# Mutating a minibinder against Harpellales thioredoxin

The target was thioredoxin from Harpellales.

Target sequence: MSKLVAVNSVEEFHKVVNEGELVVVDFYAKWCGPCRLMMPKVEKFSKEFDTVKFIKVDVDENETIASSVGISAMPTFKFYKGGNIIDEVVGVNPGQLKTKIIEYMD

Starting binder sequence: GREEVERLIERLEEVVEELREEGLLSEEDARNMRAMFRWMRRRGLSRAEVENLVREQVRISNPGLTEEEVERILERFEEVMRQ

In silico complex, binder last:
């Protein structure tokens, strides 16, 4: 079962990114074709790397979050550790995404 | 500046409507691209960011199209983006 969890409020977002060791955040939009292509791959990674927290944020439904993070391309995967963004992967780059998950998960 | 990017987005929207009328974009694909443009405006994206999103959306979002059809559609957008 996928462990990719939708987050739909500023309060929930801040709580999640501040509570886990590594959080991978998928910033996406429903209209975004590349985002739809990546979603199944992220869902697969969420099961494979089950000690890592995976969330998704719809940029149209969460404009405040997306704006504050500075999202300007999609999909954008932000890596959070200790409440801070430590890296990102932009676009359809599942190999790069996987490599960085492995790098940061310990 | 912003005025140049707004004018670019207006021209890109015209291309979307032309392609929809010609039957090269489905109603769903056209709707998705219009939503993308609304988002771009609200975010105030740079010209390069607009162009990149359009290219990626066209190349990846149209699963019912052949590579030749995708390239034909992309060239229509590229003509505008080159200006």
């Amino acid at each position: 079962m996928s462990k990719l969890v939708a987050v739909n409020s500023v309060e929930e977002f801040h709580k999640v990114v501040n509570e886990g060791e590594l959080v991978v955040v998928d910033f996406y939009a429903k209209w975004c074709g590349p985002c739809r292509l990546m979603m199944p791959k992220v869902e697969k990674f969420s099961k494979e790397f089950d000690t890592v927290k995976f969330i998704k944020v719809d940029v149209d439904e969460n404009e405040t979050i997306a704006s504050s993070v500075g999202i300007s391309a999609m999909p954008t995967f932000k890596f959070y550790k200790g409440g801070n963004i430590i890296d990102e992967v932009v676009g359809v780059n599942p190999g790069q995404l996987k490599t960085k998950i492995i790098e940061y998960m310990d | 500046g912003r005025e140049e990017v707004e004018r670019l987005i207006e021209r890109l929207e015209e291309v979307v409507e032309e392609l929809r009328e010609e039957g090269l974009l489905s109603e769903e694909d056209a709707r998705n691209m219009r939503a993308m443009f609304r988002w771009m405006r609200r975010r105030g994206l740079s010209r390069a960011e607009v162009e990149n999103l359009v290219r990626e959306q066209v190349r990846i979002s149209n699963p019912g199209l052949t590579e030749e059809e995708v390239e034909r559609i992309l060239e229509r957008f590229e003509e505008v983006m080159r200006q």

All structures and outcomes described here came from computation, and none is an experimental measurement.

## S61L

The first mutation, S61L in the binder's third helix, was predicted to be harmful. Ser61 had hydrogen-bonded to the backbone of target Gly33, whereas leucine, with no hydroxyl to offer, found no lasting contact. Neighbouring binder Ile60 also lost its packing against target Leu37, so the substitution may have unsettled this part of the helix.

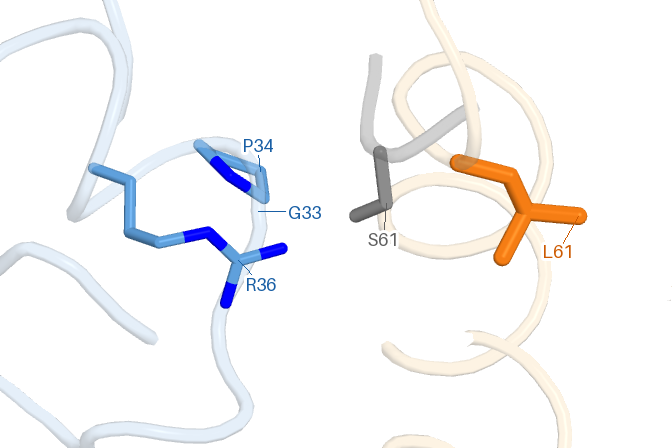
S61L beside target Gly33, Pro34 and Arg36, with the old side chain in gray, the new one in orange and target residues in blue. Here and below, any dashes link polar atoms that lie close in one sampled model; only those that persist from model to model count as bonds in the text.

## E49V

Predicted affinity decreased sharply with E49V, also in helix 3. Glu49 had formed a hydrogen bond with target Ser72, which a short, nonpolar valine side chain cannot do. The mutant could not be placed on the target with confidence, so blaming that lost bond is only an inference.

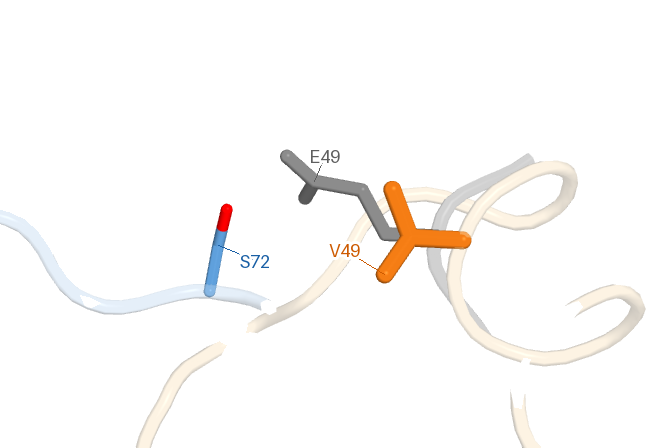
Close-up of E49V with target Ser72.

## N32D

N32D, in helix 2, was predicted to be helpful, and this mutant became the parent sequence. Asn32 had rested against target Trp31. Aspartate, almost identical in shape, kept that packing and added a salt bridge to target Arg36. The gain probably came from supplying a complementary charge without asking for more room.

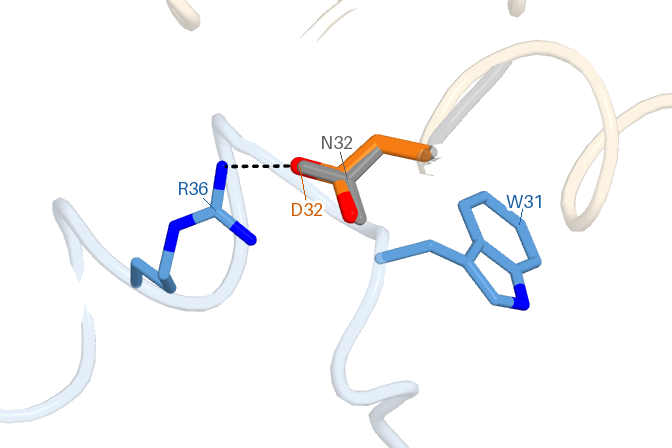
N32D alongside target Trp31 and Arg36.

## D32W

Putting tryptophan at the same position, D32W, was predicted to be very harmful. The parent's Asp32 both packed on target Trp31 and paired with target Arg36, but the mutant had no reliable binding geometry. The charge was gone, and the large indole may also have been difficult to accommodate.

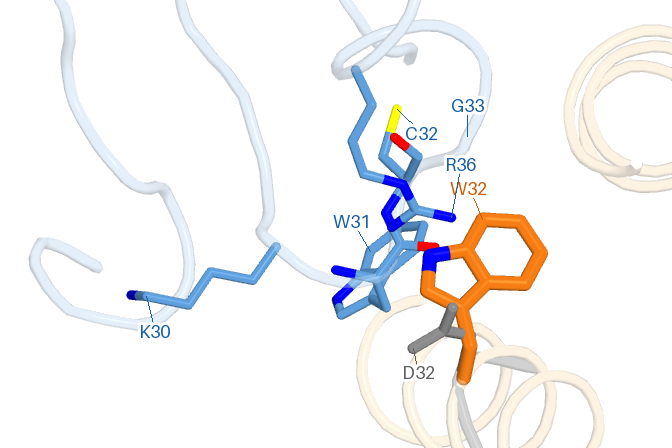
The D32W mutant laid onto the parent's pose, near target Lys30, Trp31, Gly33 and Arg36.

## D32R

With D32R, predicted affinity decreased steeply. Arg32 still lay against target Trp31, but it brought a positive charge close to target Arg36, where aspartate had made a salt bridge. Since the packing survived, trading attraction for repulsion was the likeliest cause. Asp32 stayed.

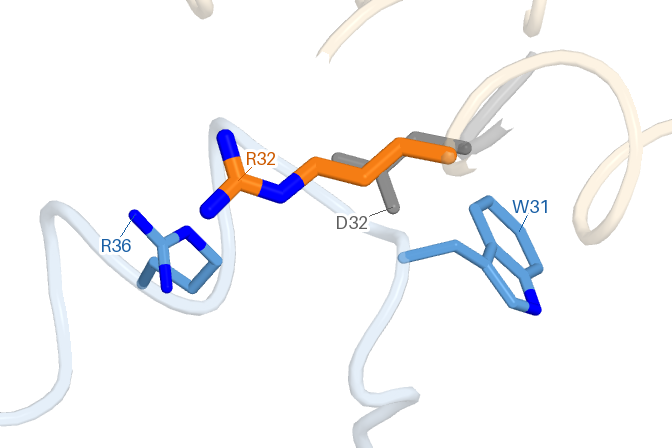
D32R next to target Trp31 and Arg36.

## E49Q and L53M

Two mutations in helix 3, E49Q and L53M, together increased predicted affinity, and both were carried forward. Gln49 preserved the hydrogen bond to target Ser72 while dropping the negative charge. Leu53 had only grazed target Ser72 and Met74, whereas the longer, more flexible methionine reached target Trp31. That packing is a plausible source of the gain, but the two contributions could not be separated.

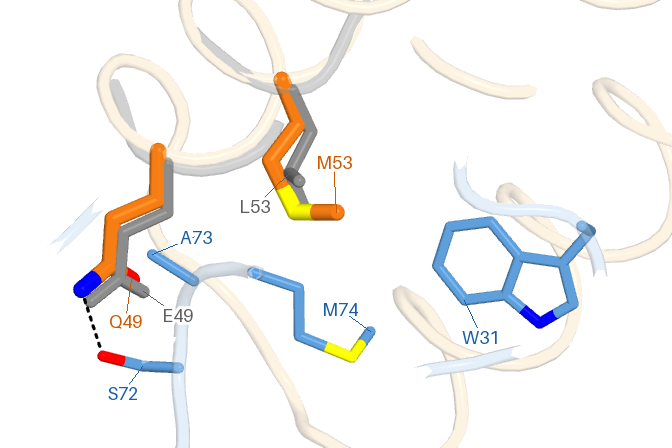
E49Q and L53M with target Trp31, Ser72, Ala73 and Met74.

## M53N and Q57Y

The combination of M53N and Q57Y, both in helix 3, was predicted to be harmful. Asn53 gave up the packing on target Trp31, instead bonding to the backbone of target Ser72 and touching Ala73. Gln57 had hydrogen-bonded to the backbone of target Trp31 and Gly33; tyrosine replaced this with packing on target Pro34. Binder Ser61 lost its bond to Gly33 as well. The new contacts apparently did not repay these losses, though neither mutation could be singled out.

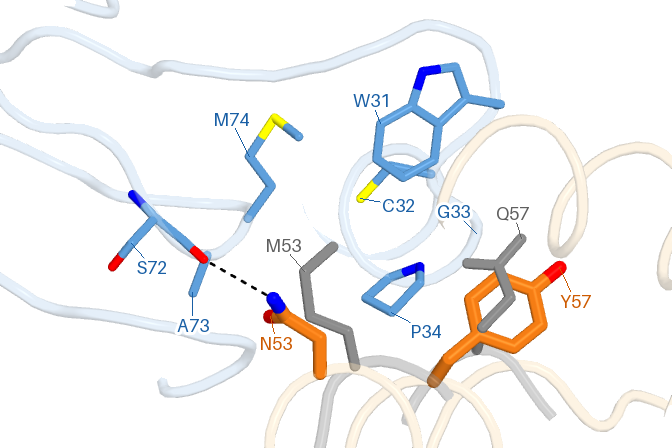
M53N and Q57Y facing the target's Trp31–Pro34 and Ser72–Met74 segments.

## D32L and Q57K

A large decrease in predicted affinity followed D32L and Q57K, made in helices 2 and 3. Leucine could not reproduce Asp32's salt bridge to target Arg36, and lysine lacked the amide with which Gln57 had engaged the target backbone. Either loss could have mattered, and the modelled complex was too uncertain to show what the new side chains did.

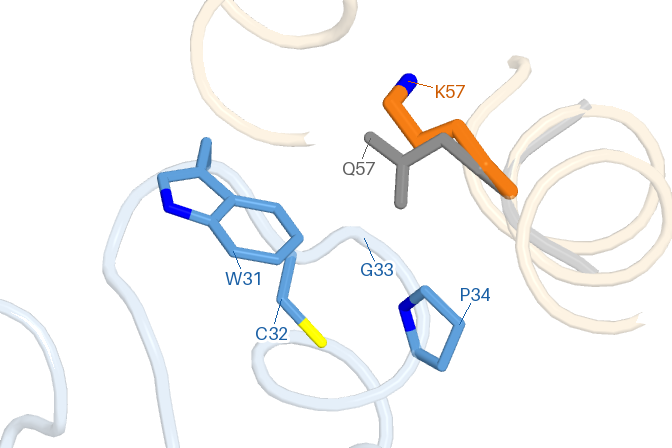
Q57K, with the mutant laid onto the parent's pose, beside target Trp31, Cys32, Gly33 and Pro34.

## W39R

W39R, in helix 2, was predicted to be severely harmful. Trp39 had nestled among target Trp31, Val59, Ile71, Ser72 and Met74, a largely hydrophobic patch well suited to a broad aromatic ring. No trustworthy pose emerged with arginine. Most likely the mutation removed a central anchor and offered that greasy surface a charge it could not satisfy.

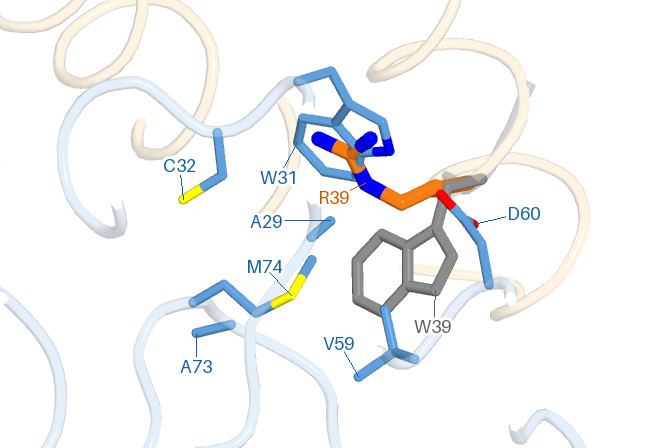
The W39R mutant laid onto the parent's pose, among target Trp31, Val59, Asp60, Ala73 and Met74.

## L45N

Predicted affinity decreased with L45N, in the loop between helices 2 and 3. Leu45 had packed against target Ser72, and asparagine instead made a hydrogen bond to that residue's backbone. An added hydrogen bond need not be a net gain, because the polar groups must first give up water, and here the leucine packing was apparently worth more.

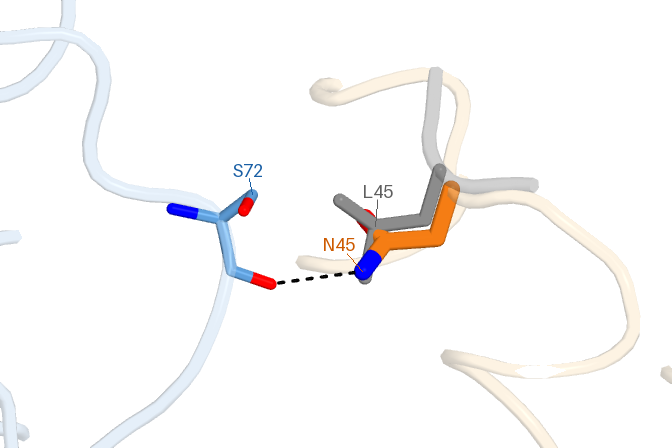
Close-up of L45N with target Ser72.

## L45N and S61Q

When L45N was combined with S61Q, the pair was predicted to be harmless, with no clear gain, and the parent sequence was kept. Asn45 again bonded to the backbone of target Ser72. Gln61 lost the serine's hydrogen bond and only brushed target Gly33 and Arg36, while binder Ile60 gained packing on Gly33. Compared with L45N alone, S61Q seemed to offset the penalty, perhaps through that adjustment. Ser61's hydrogen bond was evidently not indispensable.

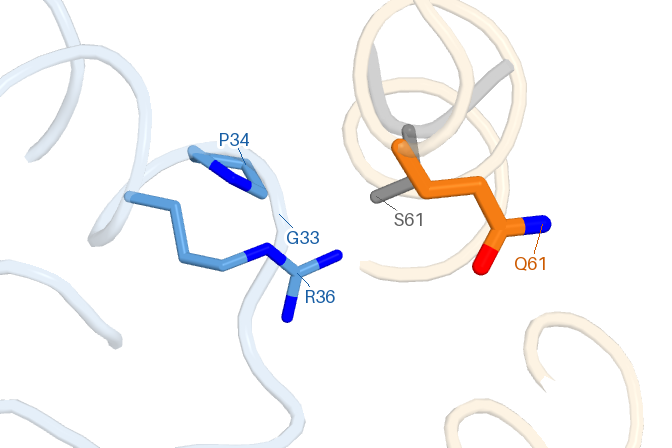
S61Q near target Gly33, Pro34 and Arg36.

## R43K and E56Y

R43K in helix 2, together with E56Y in helix 3, was predicted to be strongly harmful. Arg43 had hydrogen-bonded to target Ser67 and to the backbone of target Ile71; lysine kept only the latter bond. Glu56 had scarcely met target Pro34, whereas tyrosine packed on target Pro34 and Val92 and bonded to the Val92 backbone. Losing arginine's branched set of donors may have counted, but the contacts did not account for so large a drop.

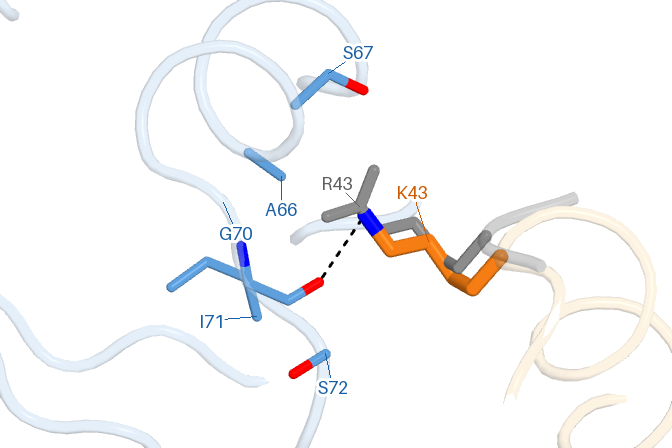
R43K beside target Ala66, Ser67, Gly70, Ile71 and Ser72.

## R42N

R42N, in helix 2, left predicted affinity essentially unchanged and was not adopted. Arg42 had formed salt bridges with target Asp60 and Glu63, while asparagine made no persistent contact. Those bridges apparently contributed little, as can happen when water competes for exposed charges.

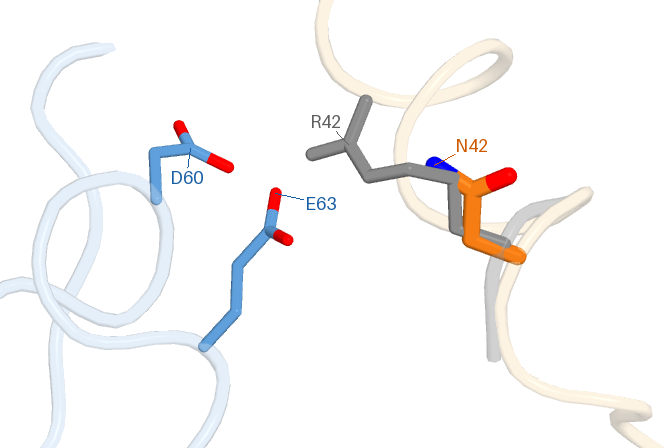
R42N opposite target Asp60 and Glu63.

## R43D and E56D

Introducing aspartates through R43D and E56D decreased predicted affinity. Asp43 lost the arginine's hydrogen bonds to target Ser67 and Ile71, retaining just a glancing contact with Ile71. Asp56 remained as marginal to target Pro34 as the glutamate had been. Position 43 was the more obvious suspect, since a short carboxylate cannot donate to a backbone carbonyl, but it was not tested alone.

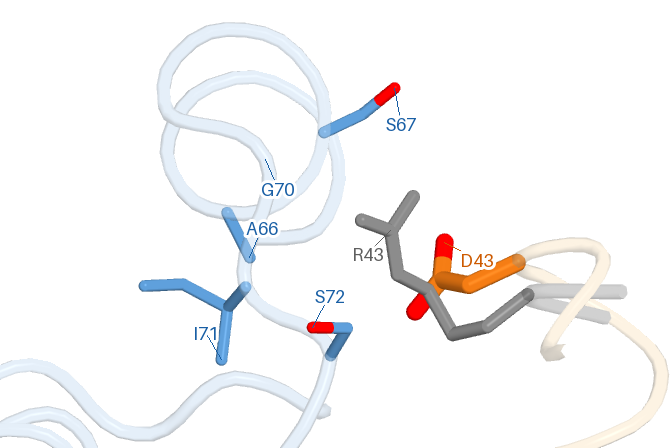
R43D with target Ala66, Ser67, Gly70, Ile71 and Ser72.

## R43Y and Q57Y

The double tyrosine mutant, R43Y with Q57Y, was predicted to be very harmful. Tyr43 exchanged the arginine's hydrogen bonds for one to the backbone of target Val59 and packed on target Ala66 and Ser67. Binder Arg42 also gained packing on target Glu63. Tyr57 again sat on target Pro34 without the glutamine's backbone bonds, and binder Ser61 again let go of target Gly33. The added aromatic contact seemed a poor substitute for the polar contacts surrendered on both helices.

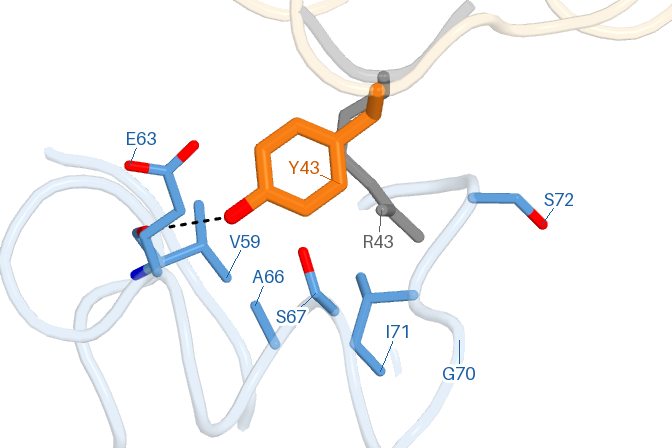
R43Y among target Val59, Glu63, Ala66, Ser67 and Ile71.

## L45E

L45E produced a large decrease in predicted affinity. Glutamate packed against target Ser72 just as leucine had, so the contacts did not explain the result. Possibly the charge was costly to shield from water, or the leucine had helped to hold the binder's own loop in shape.

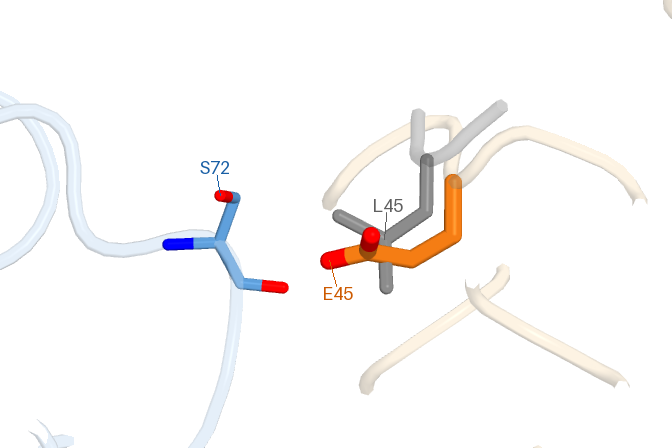
Close-up of L45E with target Ser72.

## I60Y

I60Y, in helix 3, was predicted to be helpful and gave a new parent sequence. Ile60 had packed on target Pro34 and Leu37; tyrosine kept those contacts and extended to target Val92. Binder Ser61 lost its hydrogen bond to target Gly33, but the ring's wider coverage of this hydrophobic patch apparently outweighed that.

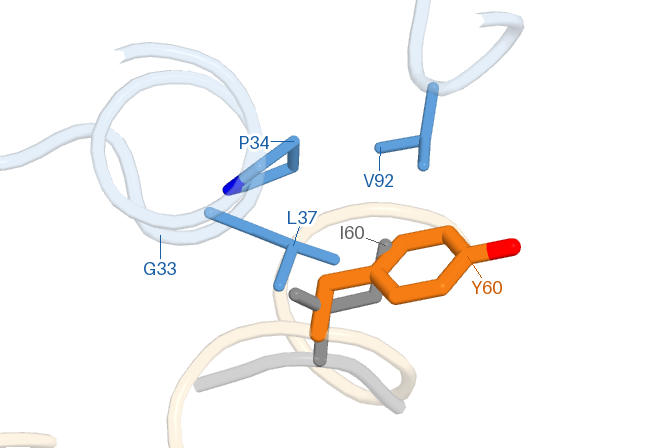
I60Y against target Gly33, Pro34, Leu37 and Val92.

## M53Q

The M53Q mutation was predicted to be harmless but offered no advantage, so methionine stayed. Gln53 left target Trp31 to pack on target Met74 and hydrogen-bond to its backbone, while binder Trp39 picked up contact with target Ala73. Position 53 thus seemed able to serve comparably well through either set of contacts.

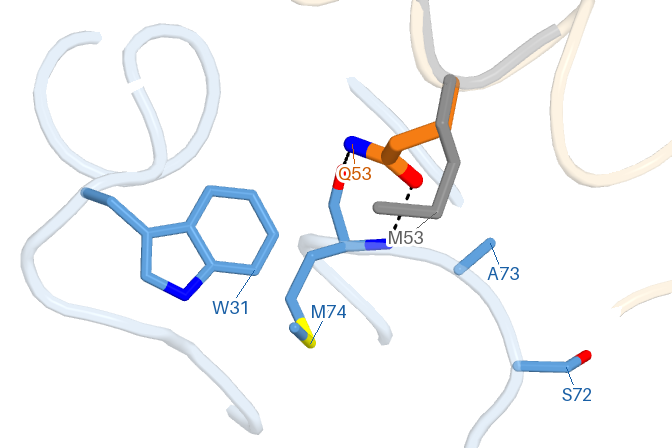
M53Q with target Trp31, Ser72, Ala73 and Met74.

## L45K and S61A

Predicted affinity decreased for the mutant carrying L45K and S61A. Lys45 still packed on target Ser72 and added a hydrogen bond to the backbone of target Ile71. However, binder Arg43 lost its own bond to Ile71, and binder Trp39 and Gln49 lost their contacts with Ser72. Ala61, like the parent's serine, hardly touched target Gly33 and Arg36. The disruption clustered around the lysine, which suggested, without proving, that it was responsible.

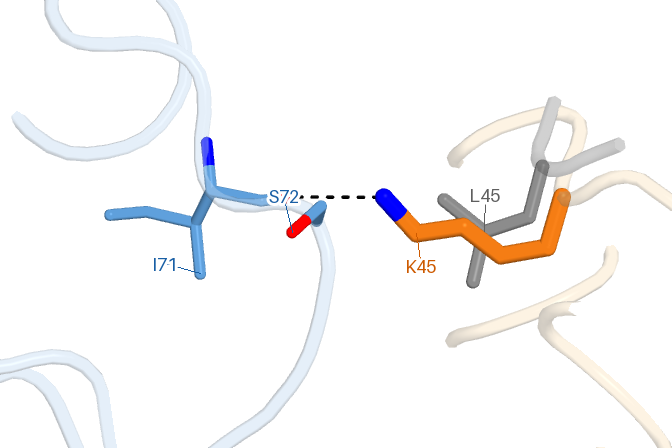
L45K beside target Ile71 and Ser72.

## The final design

The best design carried N32D, E49Q, L53M and I60Y. Its predicted affinity was much higher than that of the starting binder, and its interface was modelled with confidence.

Final binder sequence: GREEVERLIERLEEVVEELREEGLLSEEDARDMRAMFRWMRRRGLSRAQVENMVREQVRYSNPGLTEEEVERILERFEEVMRQ

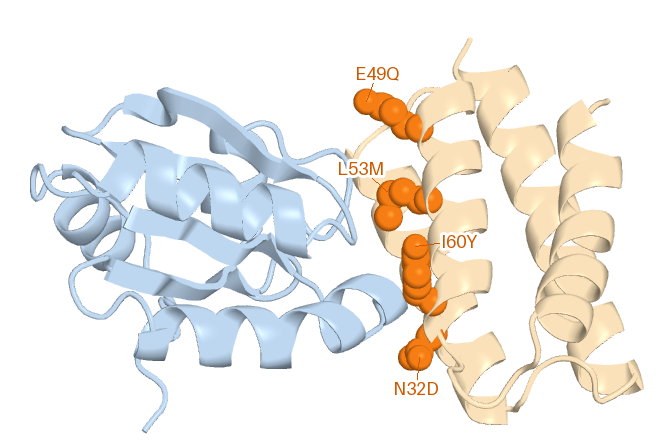
The whole final complex, with the target in pale blue, the binder in pale orange and side chains that differ from the start as orange spheres.

## What this target wants from a binder

The predictions favored a hydrophobic centre built around target Trp31. Binder Trp39 bridged it to target Val59, Ile71 and Met74, while binder Ala35, Met36 and Met53 added packing on Trp31, although glutamine served about as well at position 53. Further along helix 3, tyrosine at position 60 was preferred to isoleucine for covering target Pro34, Leu37 and Val92.

Around that centre, the models favored a small acidic residue at binder position 32 to meet target Arg36, a hydrogen-bonding side chain such as glutamine at 49 for target Ser72, and leucine at 45. They also supported keeping binder Arg43 and Gln57 for their bonds to the target backbone, though those positions were only ever changed in double mutants. Binder Arg42's salt bridges and Ser61's hydrogen bond appeared dispensable.

The predictions argued against a bulky or positive residue at binder position 32, arginine at 39, polar or charged replacements at 45, valine at 49 and leucine at 61. New contacts were no guarantee of higher predicted affinity, particularly when they displaced existing ones.